Student: What surface does this nanobody cover on Bifidobacterium ferrous iron transport protein A?

The target sequence: MSNQKFRSTPGRAPAGQTPDGKPLTVRDCPLHVDATITGIRLDPQHRFRMLELGLRVGTTIRVTQRSNAGGRVVARGPERIALDGQTAASILLNLK

The starting nanobody: EVQLVESGGGLVQAGGSLRLSCVASGITNSIYVLAWYRQPPGNERDWVATIVREDTAYADSVKGRFTVSRDNAKNTLYLQMNSLEPEDTATYYCWDHFNDIWGQGTLVTVSS

A model of the two together, with the target as the first chain:
Amino acid sequence: MSNQKFRSTPGRAPAGQTPDGKPLTVRDCPLHVDATITGIRLDPQHRFRMLELGLRVGTTIRVTQRSNAGGRVVARGPERIALDGQTAASILLNLK
Amino acid sequence: EVQLVESGGGLVQAGGSLRLSCVASGITNSIYVLAWYRQPPGNERDWVATIVREDTAYADSVKGRFTVSRDNAKNTLYLQMNSLEPEDTATYYCWDHFNDIWGQGTLVTVSS
């Protein structure tokens, strides 16, 4: 499939990528804005844990806090879910 | 090296308006996600507003009064502040999310 060929243009980066072309994850997500889960790169056991927490492809979340070691707190509606840094780096997002 | 420079701060009476600018200099993708924060005297830095792609978000305390916008051709982020209140007195900072770079700040003082 075609490779990324963008020159960085302010405000025009693809919704699912960082400015340097890497996949956007919960770890990299801007604070306080909505994002939609597009993939979960975890083994089946951890993936089931995410599903139990209501985090699945198509879920809209908002990262509300950063914590130590790359951790993030995500909001899903009224719920707040703390994710460690490895988990946060494994959940792919699109920005709105 | 990327630098962010805020300007437009000053003294304004309550009910007044002020527009802040944040200019990014250097070679940068950095204005992809930009935010305004403010630090009231003697307090911690509080989030004010963020612009990402075509989306904006605001702290509840400023919704309806402040508007963030961007001019990509000038690498400039703006914060239009209307109906200013004394509680808006703070040093206002621009922040580049992906580069983790802050500007030096511009002081806004709102007198009653």

Tutor: Mostly loops. Numbering runs sequentially along each chain, without an antibody scheme, and residues are the binder's unless I call them the target's. In CDR1, Tyr32 and Val33 rest on target Pro19 and Pro30 respectively. In CDR2, Val52 covers target Pro30, Val33 and Leu95, while Arg53 hydrogen-bonds to the target backbone. CDR3 adds His97 and Phe98. All the structures and binding effects we discuss are computed, not measured.

Student: True or false: Val33Ala with His97Phe is predicted to weaken binding.

Tutor: True. Both original residues touch target Pro30, and His97 hydrogen-bonds to the backbone of target Asp28. Phenylalanine cannot make that bond, a possible cause, though the mutant has no reliable pose to inspect.

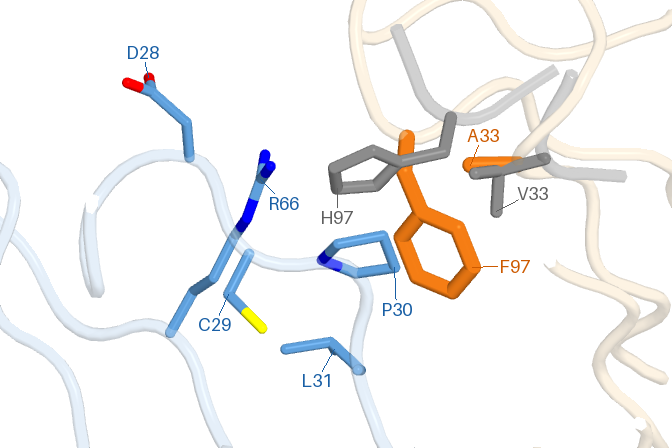
His97Phe and Val33Ala near target Asp28 and Pro30, with old side chains gray, new ones orange and target residues blue. Throughout, dashed lines are the polar contacts of just the one model drawn; the text counts only contacts that most of the models share.

Student: Is a mutant with Val52Pro, Arg53Gln and Phe98Pro likely to gain or lose affinity?

Tutor: Likely to lose a great deal. Its placement is uncertain, but it replaces three contact residues, including the ring against target Thr18, Pro19 and Leu24. The prolines may also distort their loops.

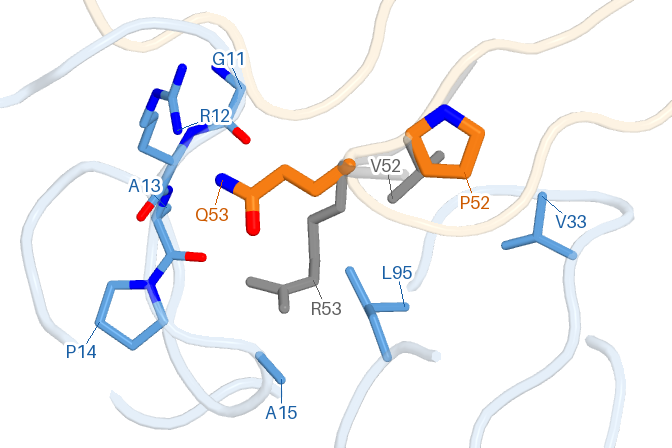
Arg53Gln and Val52Pro, overlaid on the earlier pose, near target Ala13, Val33 and Leu95.

Student: How would you classify Arg53Thr with Asp55Ser: enhancing, neutral or detrimental?

Tutor: Detrimental, by prediction. Asp55 only grazes target Lys96, whereas Arg53 bonds to the backbone of target Ala13 and Lys96. Threonine is probably too short to span them, although no dependable pose shows this.

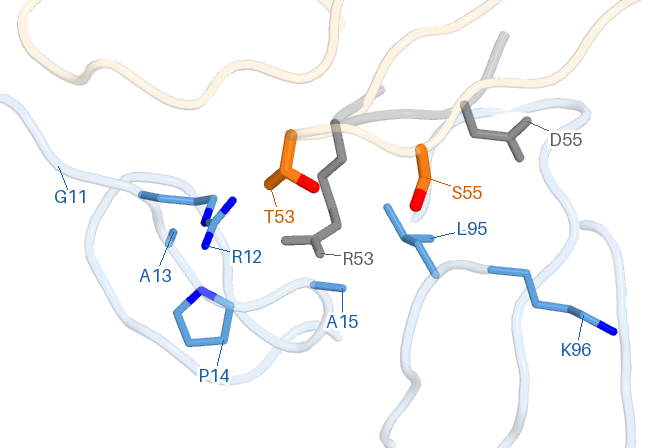
Arg53Thr and Asp55Ser near target Ala13, Ala15 and Lys96.

Student: What is the expected outcome of Tyr32Phe, Thr50Ser and Asp55Glu?

Tutor: Probably diminished binding. Tyr32 lies against target Ala13, Pro19 and Leu95, and Thr50 against target Val33. Losing a hydroxyl and a methyl could matter, but the new contacts are unresolved.

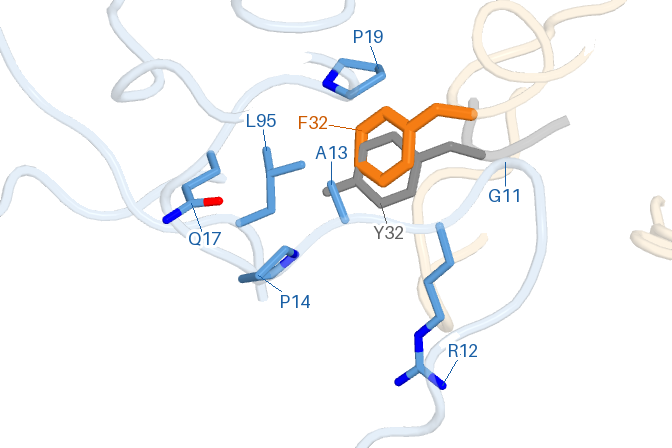
Tyr32Phe near target Ala13, Pro19 and Leu95.

Student: True or false: Tyr32Asn with His97Met is expected to make a weaker binder.

Tutor: True, much weaker in the prediction, with no trustworthy pose. Asparagine lacks tyrosine's broad packing face, and methionine cannot replace histidine's bond to target Asp28. Either could contribute.

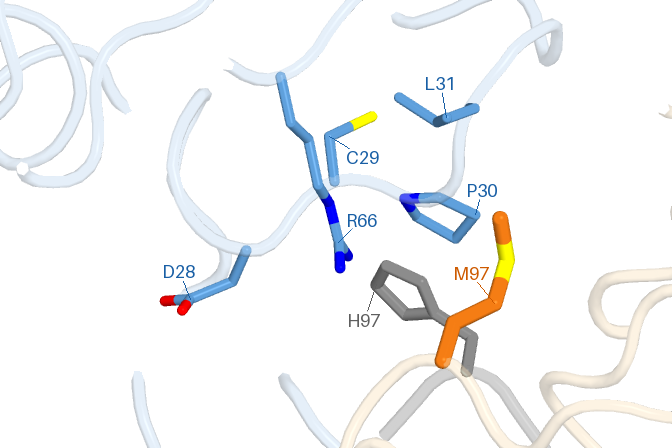
His97Met near target Asp28, Pro30 and Arg66.

Student: Is Tyr32Asp with Val33Leu expected to gain or lose affinity?

Tutor: It likely loses. The ring against target Pro19 goes, and leucine may crowd target Pro30 where valine fits. Without a settled pose, that is conjecture.

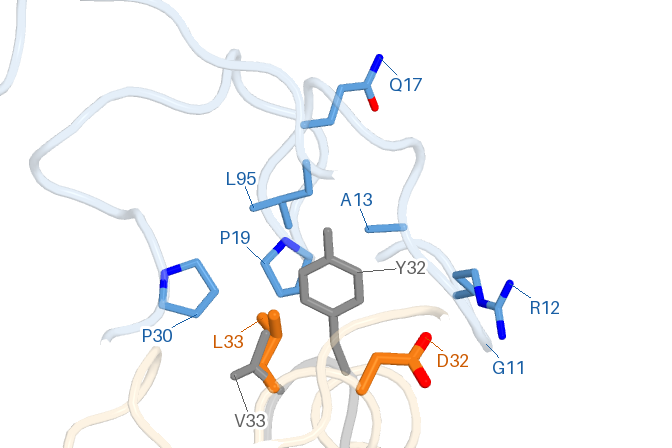
Tyr32Asp and Val33Leu near target Arg12, Pro19 and Pro30.

Student: Is Ile31Val with Arg53Ser enhancing, neutral or detrimental?

Tutor: Predicted to be detrimental. The mutant cannot be placed reliably, but Ile31 has no persistent contact to lose, so suspicion falls on losing arginine's backbone bonds and its packing against target Ala15 and Leu95.

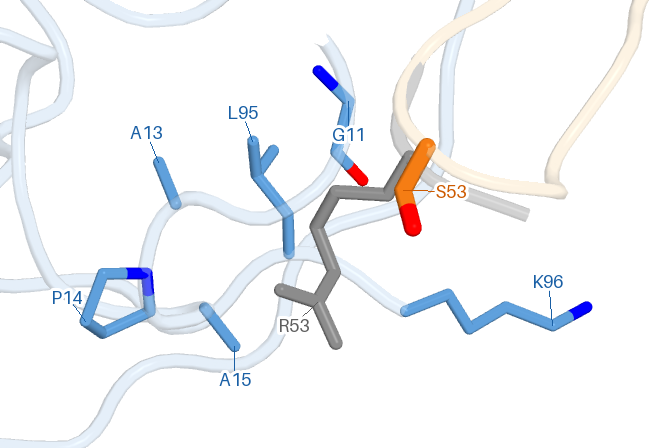
Arg53Ser, overlaid on the earlier pose, near target Ala13, Leu95 and Lys96.

Student: What should I expect from Val33Ala with Phe98Trp?

Tutor: Probably much improved binding, and this becomes the working design. Ala33 still touches target Pro30. Trp98 keeps target Thr18 and Pro19 while trading target Leu24 for Asp20, and Trp95 now reaches target Leu31. A smaller residue paired with a larger ring may seat the binder better, but neither mutation is tested alone.

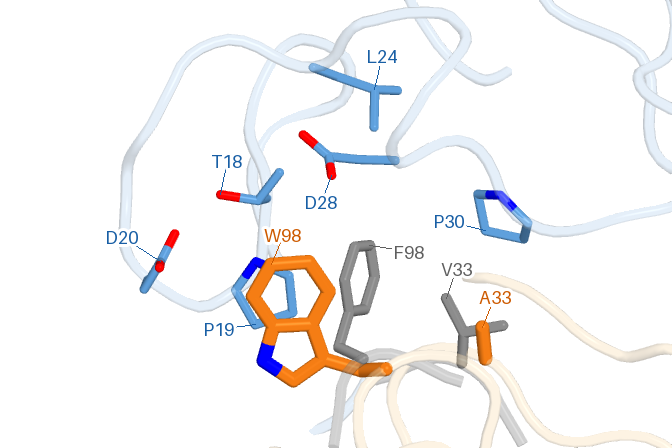
Phe98Trp and Val33Ala near target Thr18, Pro19, Asp20 and Pro30.

Student: True or false: adding Ile31Val, Tyr32Phe and His97Ile weakens that working design.

Tutor: True, and the predicted loss is large. In the working design, His97 bonds to both target Arg66 and the backbone of target Asp28. Isoleucine can do neither, though the uncertain pose leaves the blame open.

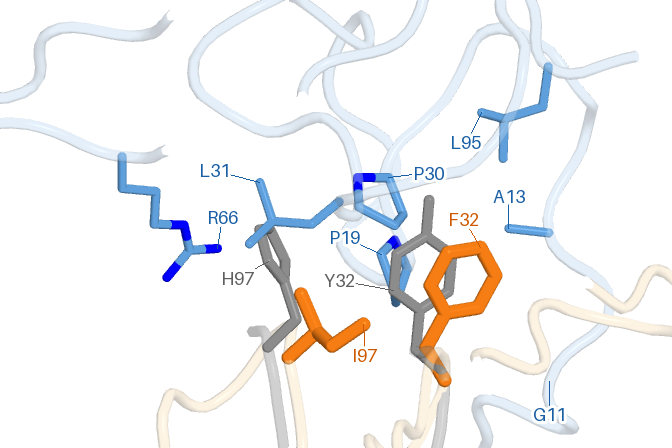
Tyr32Phe and His97Ile near target Pro19, Pro30 and Arg66.

Student: Is Tyr32Gly with Asp55Arg predicted to gain or lose affinity?

Tutor: The prediction is a loss. Arg55 exchanges a salt bridge with target Lys96 for packing and backbone bonds at target Leu95 and Lys96. However, glycine loses tyrosine's contacts, the binder shifts, and Arg53 gives up much of its hold, which may outweigh the gains.

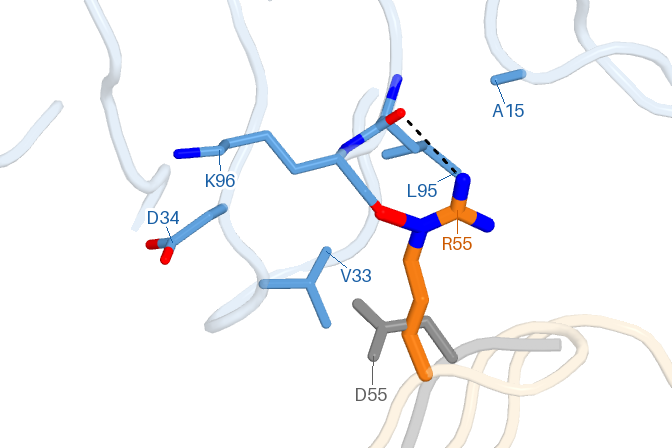
Asp55Arg near target Asp34, Leu95 and Lys96.

Student: How do you classify Ala33Leu with Val52Ile?

Tutor: Strongly detrimental, as modelled. Both positions touch target Pro30, and both side chains grow. Crowding is plausible, but there is no firm pose to confirm it.

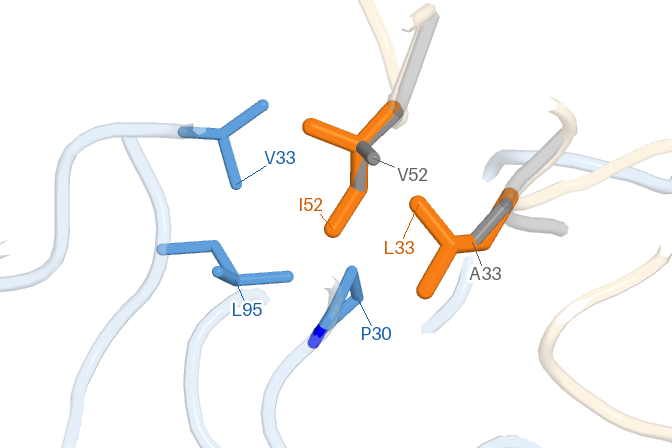
Val52Ile and Ala33Leu, overlaid on the earlier pose, near target Pro30, Val33 and Leu95.

Student: What is expected of Glu54Lys with Asp55Gly?

Tutor: Probably weaker binding. The two acids form salt bridges with target Arg12 and Lys96 respectively, and neither replacement keeps a stable contact. Arg53 also loses target Leu95 and Lys96. New contacts from Tyr32 and His97 apparently fail to compensate.

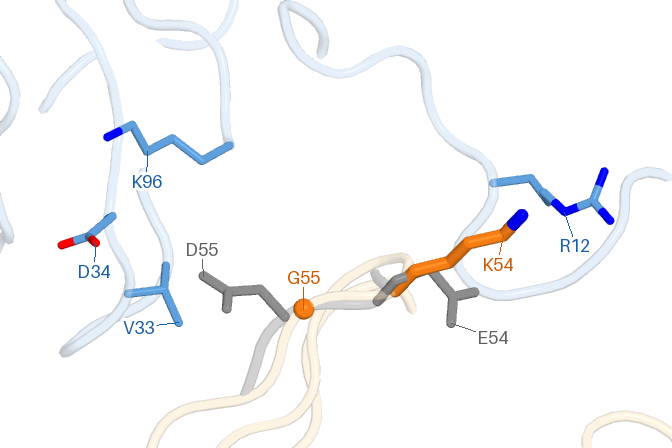
Asp55Gly and Glu54Lys near target Arg12 and Lys96.

Student: True or false: Ile31Leu, Ala33Val and Asn99Arg together are expected to weaken binding.

Tutor: True, by a wide predicted margin. Leu31 leaves target Pro10, Val33 still meets target Pro30, and Arg99 finds no lasting partner. Trp98 gains target Leu24, but Trp95 loses target Leu31 and Arg53 nears the like charge of target Arg12. These changes do not clearly explain so large a drop.

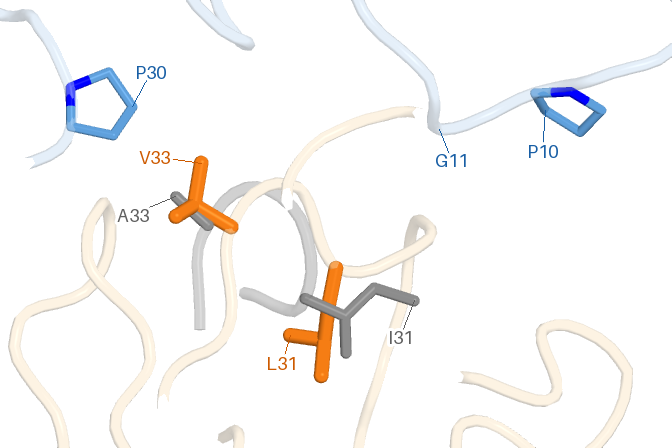
Ala33Val and Ile31Leu near target Pro10, Gly11 and Pro30.

Student: Is affinity likely to rise or fall with Tyr32His, Thr50Arg and Arg53Pro?

Tutor: Likely to fall sharply. No convincing pose emerges, but proline cannot supply Arg53's hydrogen bonds, and a long, charged arginine may fit poorly where Thr50 meets target Val33.

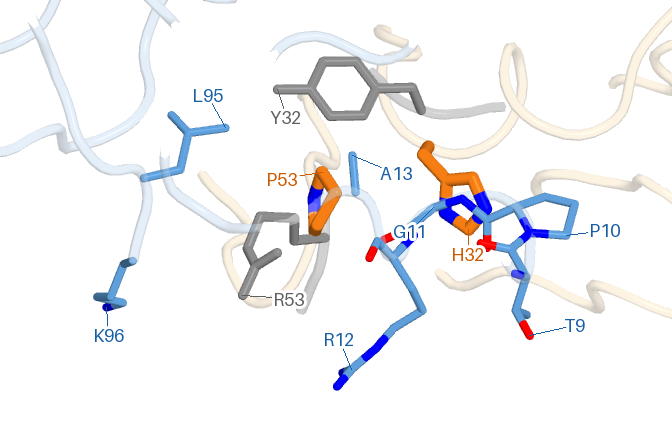
Tyr32His and Arg53Pro, overlaid on the earlier pose, near target Arg12, Ala13 and Leu95.

Student: Which class fits Thr28Ser, Ile31Val and Thr50Asp?

Tutor: Highly detrimental in the prediction, with the new contacts unknown. Thr28 brushes target Pro10 and Ile31 rests on it. Aspartate at 50 would put a charge against nonpolar target Val33, which may be costly.

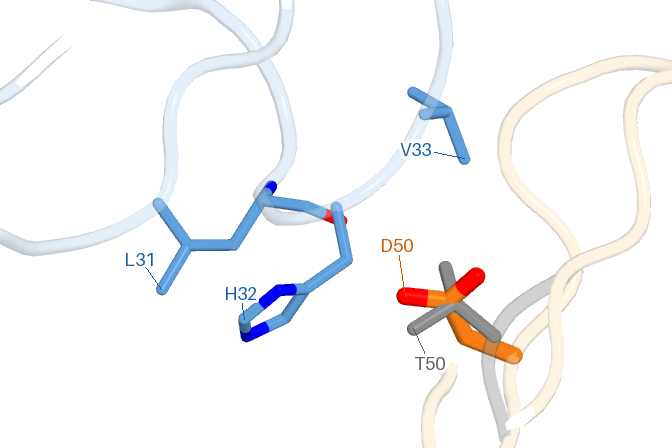
Thr50Asp, overlaid on the earlier pose, near target Leu31, His32 and Val33.

Student: What is the expected result of Asp55Gln with Ala57Thr?

Tutor: Probably improved binding, and both join the working design. Gln55 gives up the salt bridge to target Lys96, but lies against target Val33 and Asp34 and bonds to the latter's backbone. Where alanine only skims the surface, Thr57 bonds to the backbone of target His32 and touches target Val33. These gains seem to outweigh Arg53 losing its bond to target Lys96.

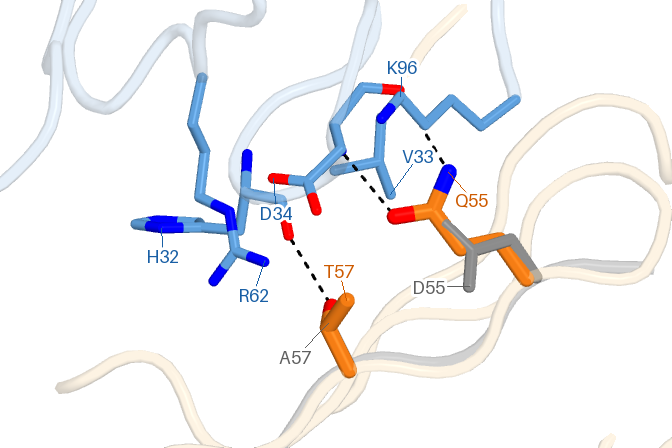
Asp55Gln and Ala57Thr near target His32, Val33 and Asp34.

Student: True or false: Tyr32Ser with Ala33Val weakens this working design.

Tutor: True, according to the prediction. Serine loses the ring's contacts with target Ala13, Pro19 and Pro30. Val33 keeps target Pro30, but Val52 loses it and Trp95 leaves target Leu31, hinting that valine holds its neighbors off the surface.

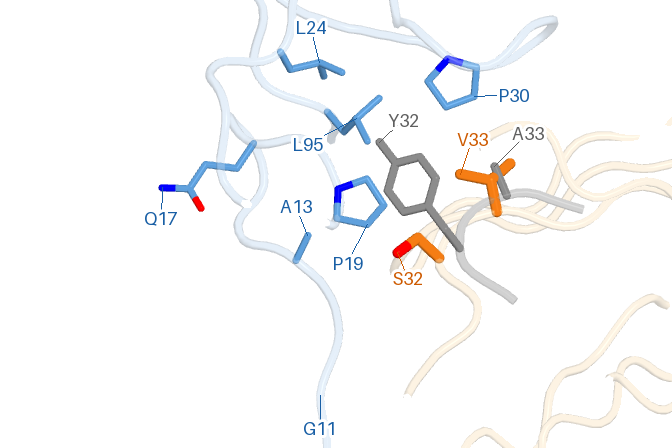
Tyr32Ser and Ala33Val near target Ala13, Pro19 and Pro30.

Student: Is Asn29Ala with Tyr32Asp expected to gain or lose affinity?

Tutor: Likely neither, so the working design stays. Ala29 loses only a glancing touch on target Pro10. Asp32 trades tyrosine's packing for contact and a salt bridge with target Arg12. Trp98 gains target Leu24 and Pro30 while Thr50 and Thr57 leave target Val33, so the changes may cancel.

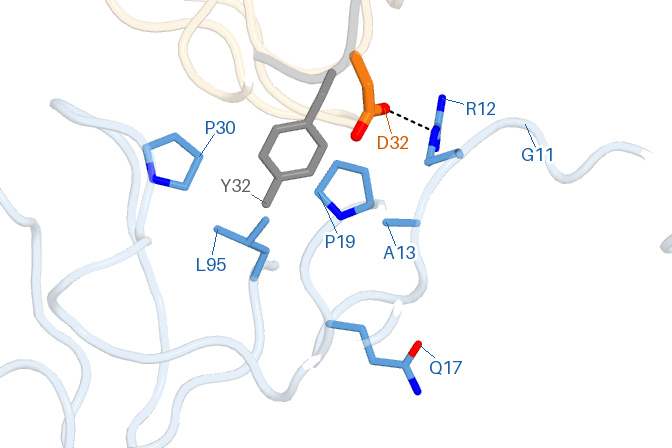
Tyr32Asp near target Arg12, Ala13 and Pro19.

Student: Are Tyr32Asp, Glu54Ser and Asp100Lys together enhancing, neutral or detrimental?

Tutor: Predicted to be enhancing, and all three are kept. Asp32 again trades tyrosine's contacts for target Arg12, though without a salt bridge. Ser54 grazes target Arg12 and Lys96, whereas Glu54 by now has no steady partner. Lys100 turns a salt bridge with target Arg66 into a like-charge pairing, which hardly explains a gain.

Elsewhere, Ser30 gains a backbone bond to target Gly11, Val52 reaches target Leu95, and Trp98 reaches target Leu24. That may offset the packing lost by Thr57 and Trp95, but no single mutation earns the credit.

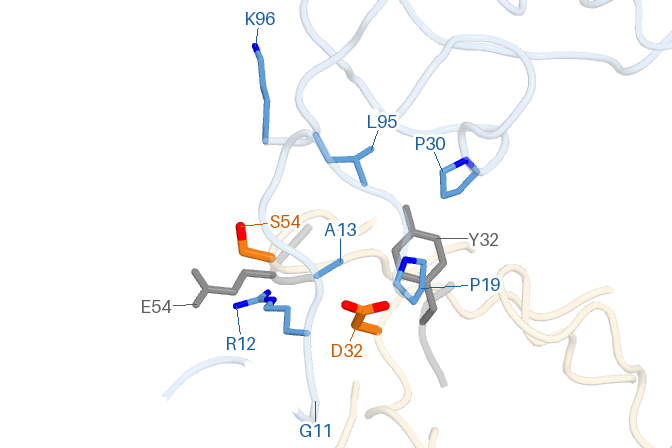
Tyr32Asp and Glu54Ser near target Gly11, Arg12 and Lys96.

Student: Which design comes out best overall?

Tutor: That one, predicted to bind far better than the start. It carries Tyr32Asp, Val33Ala, Glu54Ser, Asp55Gln, Ala57Thr, Phe98Trp and Asp100Lys.

Its sequence: EVQLVESGGGLVQAGGSLRLSCVASGITNSIDALAWYRQPPGNERDWVATIVRSQTTYADSVKGRFTVSRDNAKNTLYLQMNSLEPEDTATYYCWDHWNKIWGQGTLVTVSS

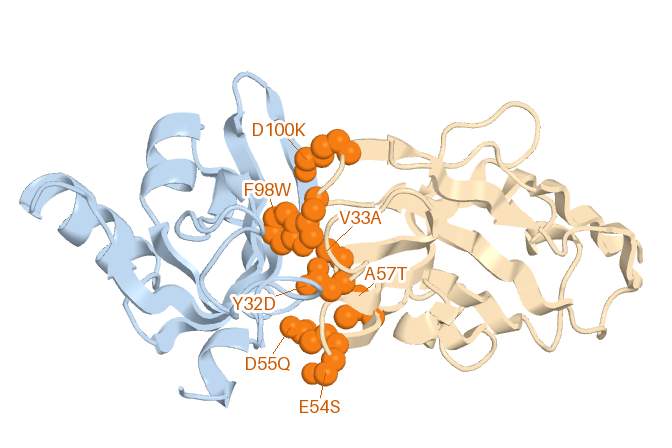
The whole final complex, with the target pale blue, the binder pale orange and side chains that differ from the start as orange spheres.

Student: So what does this target want from a binder?

Tutor: The predictions favor close packing on its nonpolar loop residues, plus hydrogen bonds to its backbone. For packing, they favor small Ala33 and compact Val52 at target Pro30, Thr50 at target Val33, Trp47 at target His32, and a broad Trp98 ring across target Thr18, Pro19, Leu24 and Pro30. For backbone bonds, they favor polar side chains of suitable reach: Arg53 to target Ala13 and Lys96, Gln55 to target Asp34, Thr57 to target His32, His97 to target Asp28, and Ser30 to target Gly11.

Position 32 accepts tyrosine or, in some combinations, aspartate beside target Arg12, and salt bridges alone are a poor guide. The predictions disfavor extra bulk at 33 and 52, charge at 50, proline at the contact positions tried, and replacing Arg53 or His97. Since every mutant combines mutations, each of these preferences is an inference.